Biochemist: The target is a VRR-NUC domain-containing protein: MTKRVSIPTENQEQRALVKWLSLHPTLKDFFYKNNNEGKRTEAQTWNLKLMGLRPGVSDLFIPYPSKSGKYAGLWLEVKRAMNYPPSAKKSDSWVLQEIWIERMKTVGFDGHFCYGWIDGKEIIERYLLS

The starting nanobody, numbered sequentially, is: QVQLQESGGGLVQAGGSLRLSCTYSGQTSNIIILGWFRQAPGKERETVATIHVKGDITQYADAVKGRFTISRDNAKDTVYLEMNSLKPEDTAVYYCASLTGDSSGIFQFNWGQGTQVTVSS

How does it sit?

Structural biologist: Every structure and outcome here is computed, with nothing measured in an assay. CDR3 residues L99, F107 and F109 cover a hydrophobic patch that includes target F61, W75 and M104, while framework F37 and W111 rest on target V107. In CDR1, I32 meets target Y32 and P63, and I33 meets target F109. CDR2 lies along target P63 to P65, with its K54 and Q59 hydrogen-bonding to the backbone of target D29 and G69, respectively. Each round modifies the parent, the best design so far.

Biochemist: Is S104→R + F107→I a predicted upgrade?

Structural biologist: No, it's a sideways move, so the parent stays. The smaller I107 keeps target Y32 and W75 but loses V57 and F61. R104 only grazes the target, as the serine did. Binder I106 gains target L48, which may compensate.

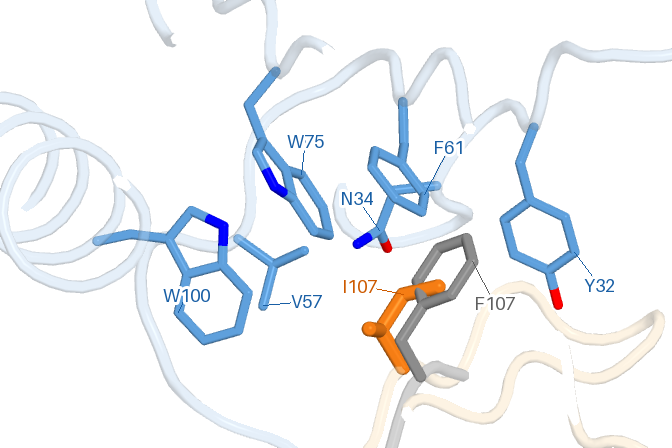
F107→I near target Y32, F61 and W75, with old side chains gray, new ones orange and target residues blue. Each close-up shows one of several predicted models, with close polar atoms joined by dashes; the discussion ignores those that don't recur across predictions.

Biochemist: What happens to predicted affinity with G101→R + Q108→N?

Structural biologist: It rises, giving a new parent. G101 had no steady contact, whereas R101 lies against target Y32, and arginine suits aromatic faces. N108 gives up a faint touch on target L53. Nearby, binder F107 leaves target Y32 and I106 gains target L48. The arginine plausibly helps, but it isn't isolated.

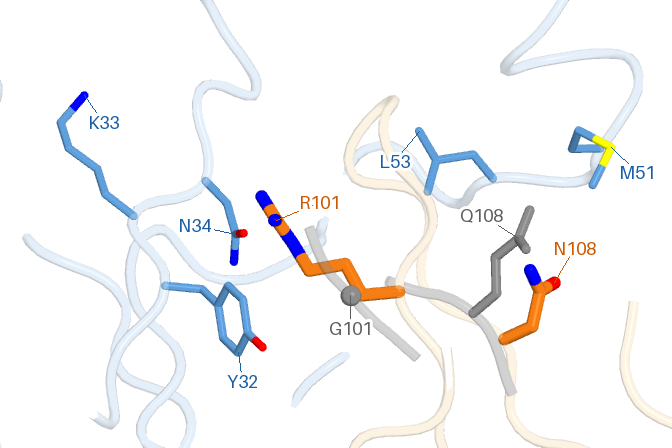
G101→R + Q108→N near target Y32 and L53.

Biochemist: Which way does modelled binding go with D56→G + D102→F + F107→Y?

Structural biologist: Upward, and all three carry forward. Y107 keeps the phenylalanine's packing on target N34, V57, F61 and W75 and adds a hydrogen bond to N34, so it suits a greasy patch with a polar rim. Positions 56 and 102 have no steady contact before or after, though shedding their negative charges could also matter.

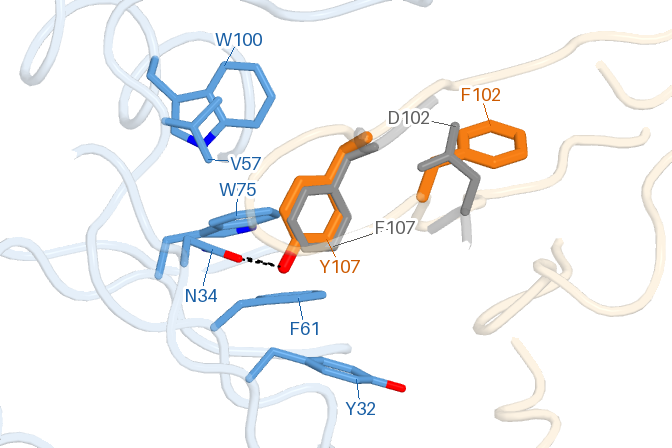
F107→Y and D102→F near target N34, F61 and W75.

Biochemist: How would you describe the impact of I57→Y + Y107→N?

Structural biologist: Most likely very negative, with no reliable pose predicted, so the parent stays. I57 fitted against target F30, Y64 and P65, where tyrosine may be too bulky. Asparagine at binder 107 is probably too small and polar for the patch around target W75.

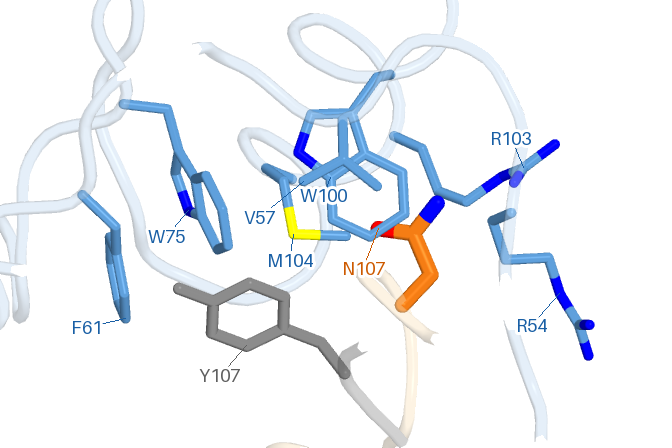
Y107→N overlaid on the parent's pose, near target F61 and W75.

Biochemist: Does I33→F + R101→G cost us predicted binding?

Structural biologist: Yes, heavily. The placement becomes uncertain and we drop the pair. Glycine cannot replace R101's packing on target Y32, but earlier designs docked with G101. That casts suspicion on F33, which may crowd target F109 where isoleucine fitted.

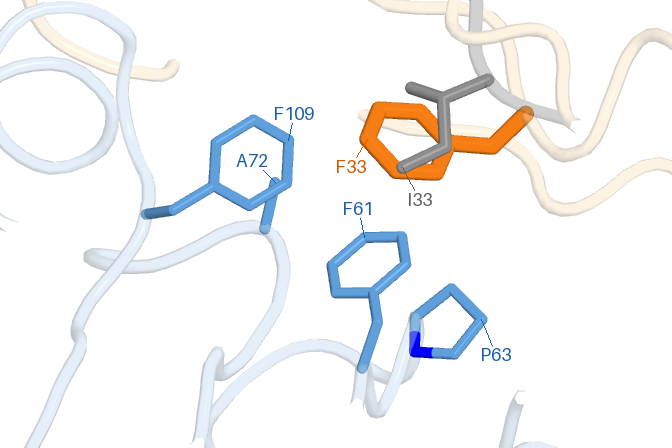
I33→F near target F61 and F109.

Biochemist: Is G105→E + F109→Y an upgrade on the parent?

Structural biologist: No, it's a steep predicted downgrade, without a trustworthy pose. G105 skimmed target N34 and V57, perhaps leaving no room for glutamate. Binder F109 rested on target V107, where an added hydroxyl might lack a partner.

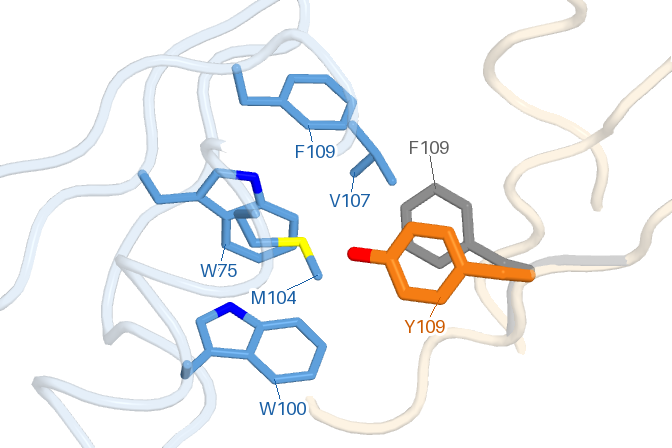
F109→Y overlaid on the parent's pose, near target M104 and V107.

Biochemist: What happens to expected affinity with L99→M + Y107→S?

Structural biologist: It falls sharply, and no pose is convincing. L99 packed on target F61 and F109, and methionine is a floppier substitute. Serine removes the ring that covered target V57, F61 and W75. That looks the larger loss, though the two aren't separated.

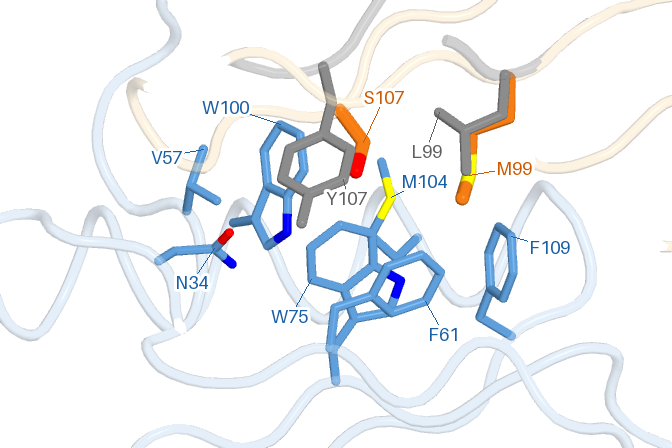
L99→M + Y107→S overlaid on the parent's pose, near target F61, W75 and F109.

Biochemist: In which direction does L34→M + T50→N + S103→N move binding?

Structural biologist: Far downward in the prediction, with no dependable placement. T50 packed on target A72, while binder L34 and S103 had no steady contact. The contacts don't explain so large a drop.

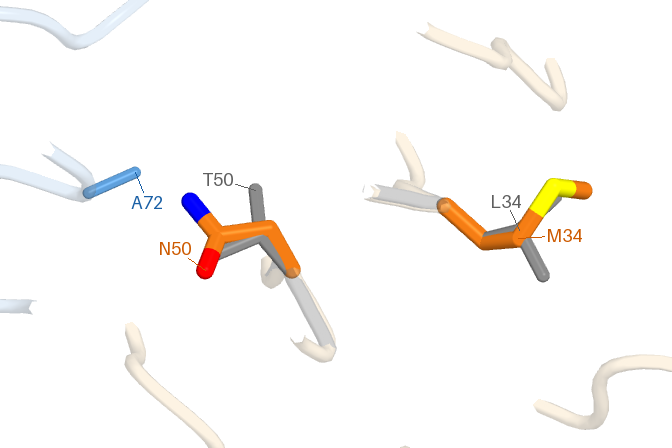
L34→M + T50→N overlaid on the parent's pose, near target A72.

Biochemist: What is the predicted impact of K54→I + Q59→E?

Structural biologist: Strongly negative, most likely, and the docking is unresolved. K54 and Q59 hydrogen-bonded to the backbone of target D29 and G69. Neither isoleucine nor charged glutamate has a side-chain donor, which may explain it.

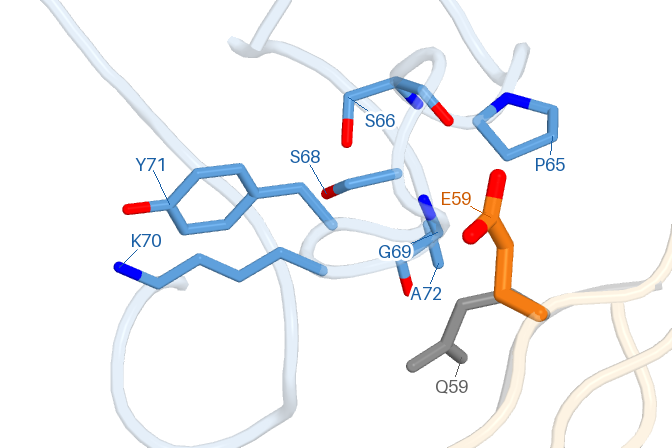
Q59→E overlaid on the parent's pose, near target P65 and G69.

Biochemist: Does T50→N + S103→N cost us anything?

Structural biologist: No, it gains predicted binding and becomes the parent. N50 only brushes target A72, and N103 still has no steady contact. The benefit may be indirect, since binder Q59 now packs on target A72 and R101 hydrogen-bonds to target N34. This also implicates L34→M in the earlier triple replacement, perhaps through disturbing the nanobody's core.

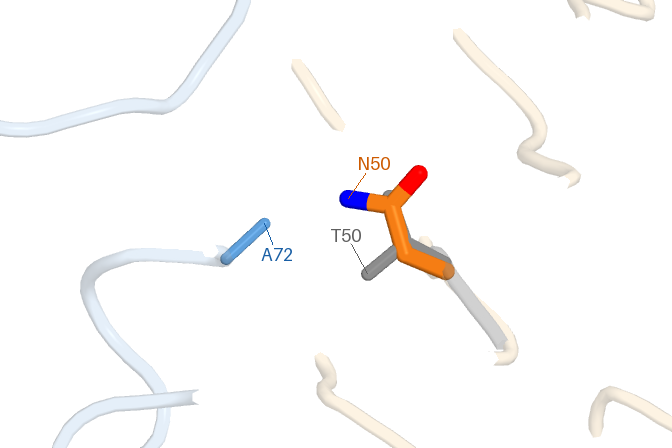
T50→N near target A72.

Biochemist: Is I33→Y + K54→R + N108→I an upgrade?

Structural biologist: No, it's a large predicted downgrade, and the nanobody docks differently. Position 33 leaves target F109 for A81 and M82. Position 54 trades target D29 and F30 for a salt bridge with E122, and 108 loses its slight contact. A new salt bridge means little if the rest of the fit suffers.

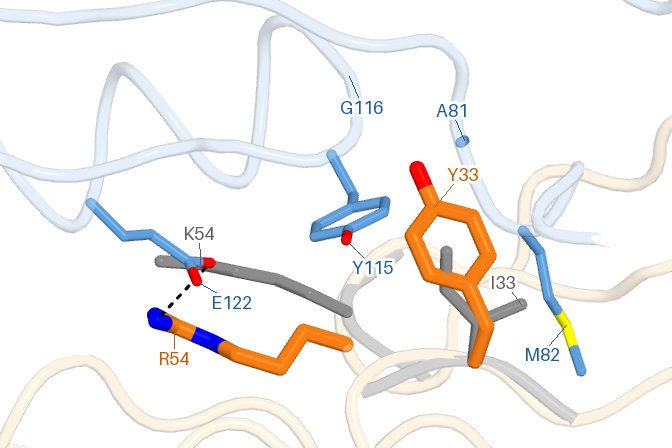
I33→Y + K54→R near target A81, M82 and E122, with the parent overlaid on the variant's pose.

Biochemist: What happens to modelled affinity with I32→G + H52→R + I106→L?

Structural biologist: It plunges, leaving no credible pose. Glycine removes the side chain that met target Y32 and F61. H52 hydrogen-bonded to the backbone of target P63 and A72, a spacing arginine may overshoot. Leucine changes the shape lying against target M51 to L53. Any could be responsible.

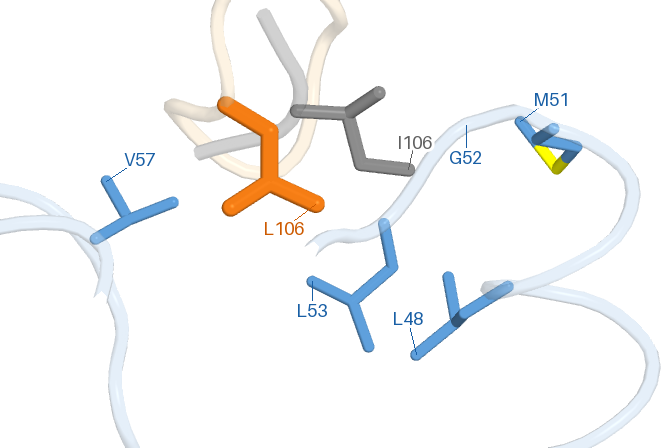
I106→L overlaid on the parent's pose, near target M51, G52 and L53.

Biochemist: Which direction does predicted binding take with G105→N + F109→N?

Structural biologist: Steeply downward, with the placement in doubt. Binder F109 covered target M104, V107 and F109, a nonpolar surface ill suited to asparagine. G105 lightly touched target N34 and V57, and again any side chain there may intrude.

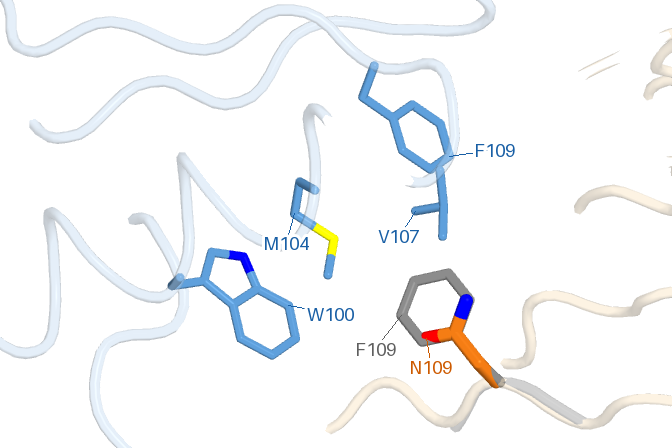
F109→N overlaid on the parent's pose, near target M104, V107 and F109.

Biochemist: How would you rate the impact of I32→F + I57→V + R101→M?

Structural biologist: Very negative, most likely, as no firm pose is predicted. Methionine could still lie on target Y32 but cannot reproduce R101's hydrogen bonds to target K33's backbone and N34. F32 may crowd target Y32 and F61, while V57 may underfill the space by target F30, Y64 and P65.

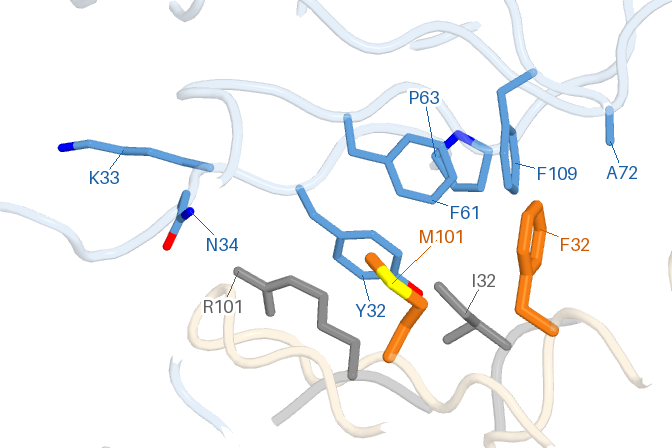
I32→F + R101→M near target Y32, N34 and F61.

Biochemist: Does N50→V + K54→L cost us predicted binding?

Structural biologist: Yes, a great deal, and the pose slides. Position 50 moves from target A72 to P65. L54 has no steady contact, losing lysine's hydrogen bond to target D29. Binder I33 and F37 leave target F109 and V107 for P63 and A72. The lysine may help hold the register.

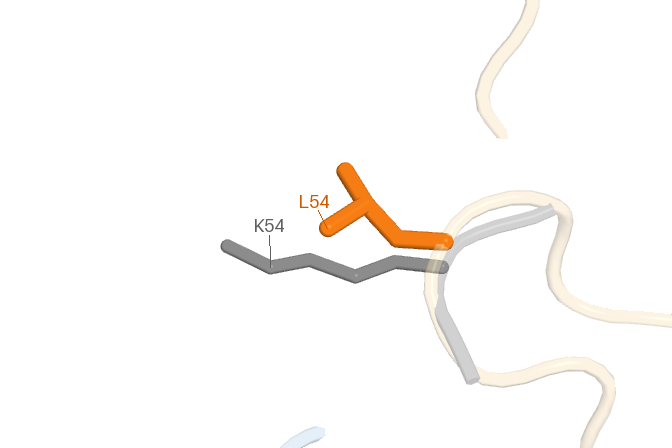
K54→L, with the parent overlaid on the variant's pose and no target residue close enough to draw.

Biochemist: Is I33→T + L99→I + I106→P an upgrade?

Structural biologist: No, it's a major predicted downgrade with no settled pose. I33 and L99 both met target F109, and these replacements add polarity and change the branching there. Proline may distort CDR3 where I106 lay on target M51 to L53.

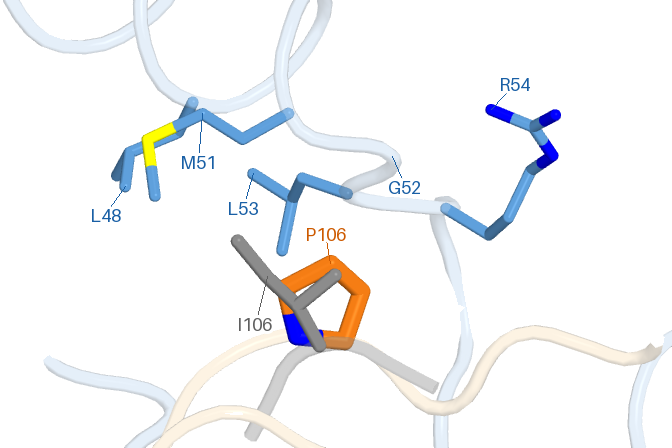
I106→P overlaid on the parent's pose, near target M51, G52 and L53.

Biochemist: What happens to computed affinity with I32→V + N108→W?

Structural biologist: It falls steeply, and no reliable complex emerges. Valine shortens the side chain reaching target Y32 and F61. N108 only grazed target M51 and G52, where tryptophan may not fit. We keep the parent.

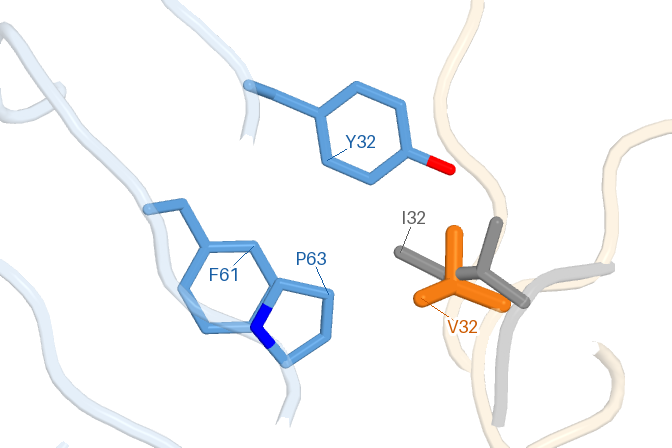
I32→V overlaid on the parent's pose, near target Y32 and F61.

Biochemist: Which design comes out best overall?

Structural biologist: The one carrying T50→N + D56→G + G101→R + D102→F + S103→N + F107→Y + Q108→N. It has a confidently modelled interface and is predicted to bind far better than the start.

Its sequence is: QVQLQESGGGLVQAGGSLRLSCTYSGQTSNIIILGWFRQAPGKERETVANIHVKGGITQYADAVKGRFTISRDNAKDTVYLEMNSLKPEDTAVYYCASLTRFNSGIYNFNWGQGTQVTVSS

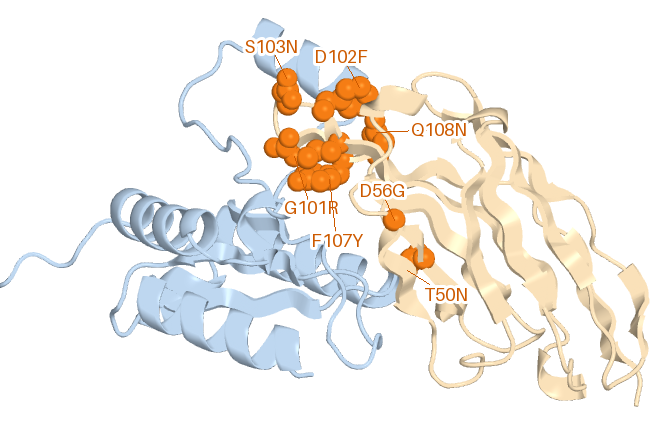
The final complex, with the target pale blue, the binder pale orange and side chains that differ from the start as orange spheres.

Biochemist: So what does this target want from a binder?

Structural biologist: The predictions favor a close-fitting hydrophobic center. Binder I32, I33, L99, Y107 and F109 cover the surface formed by target F61, W75, M104 and F109. Binder F37 and W111 meet target V107, while I57 and I106 provide aliphatic packing at the flanks.

Around that center, they favor hydrogen-bonding side chains: binder R101 and Y107 toward target N34, and H52, K54 and Q59 toward exposed target backbone.

They disfavor small polar residues at binder 107 or 109, aliphatic ones at 54, resizing the isoleucines at 32, 33 or 57, adding a side chain at 105, and methionine at 34. Because replacements came in groups, most of these preferences remain inferences.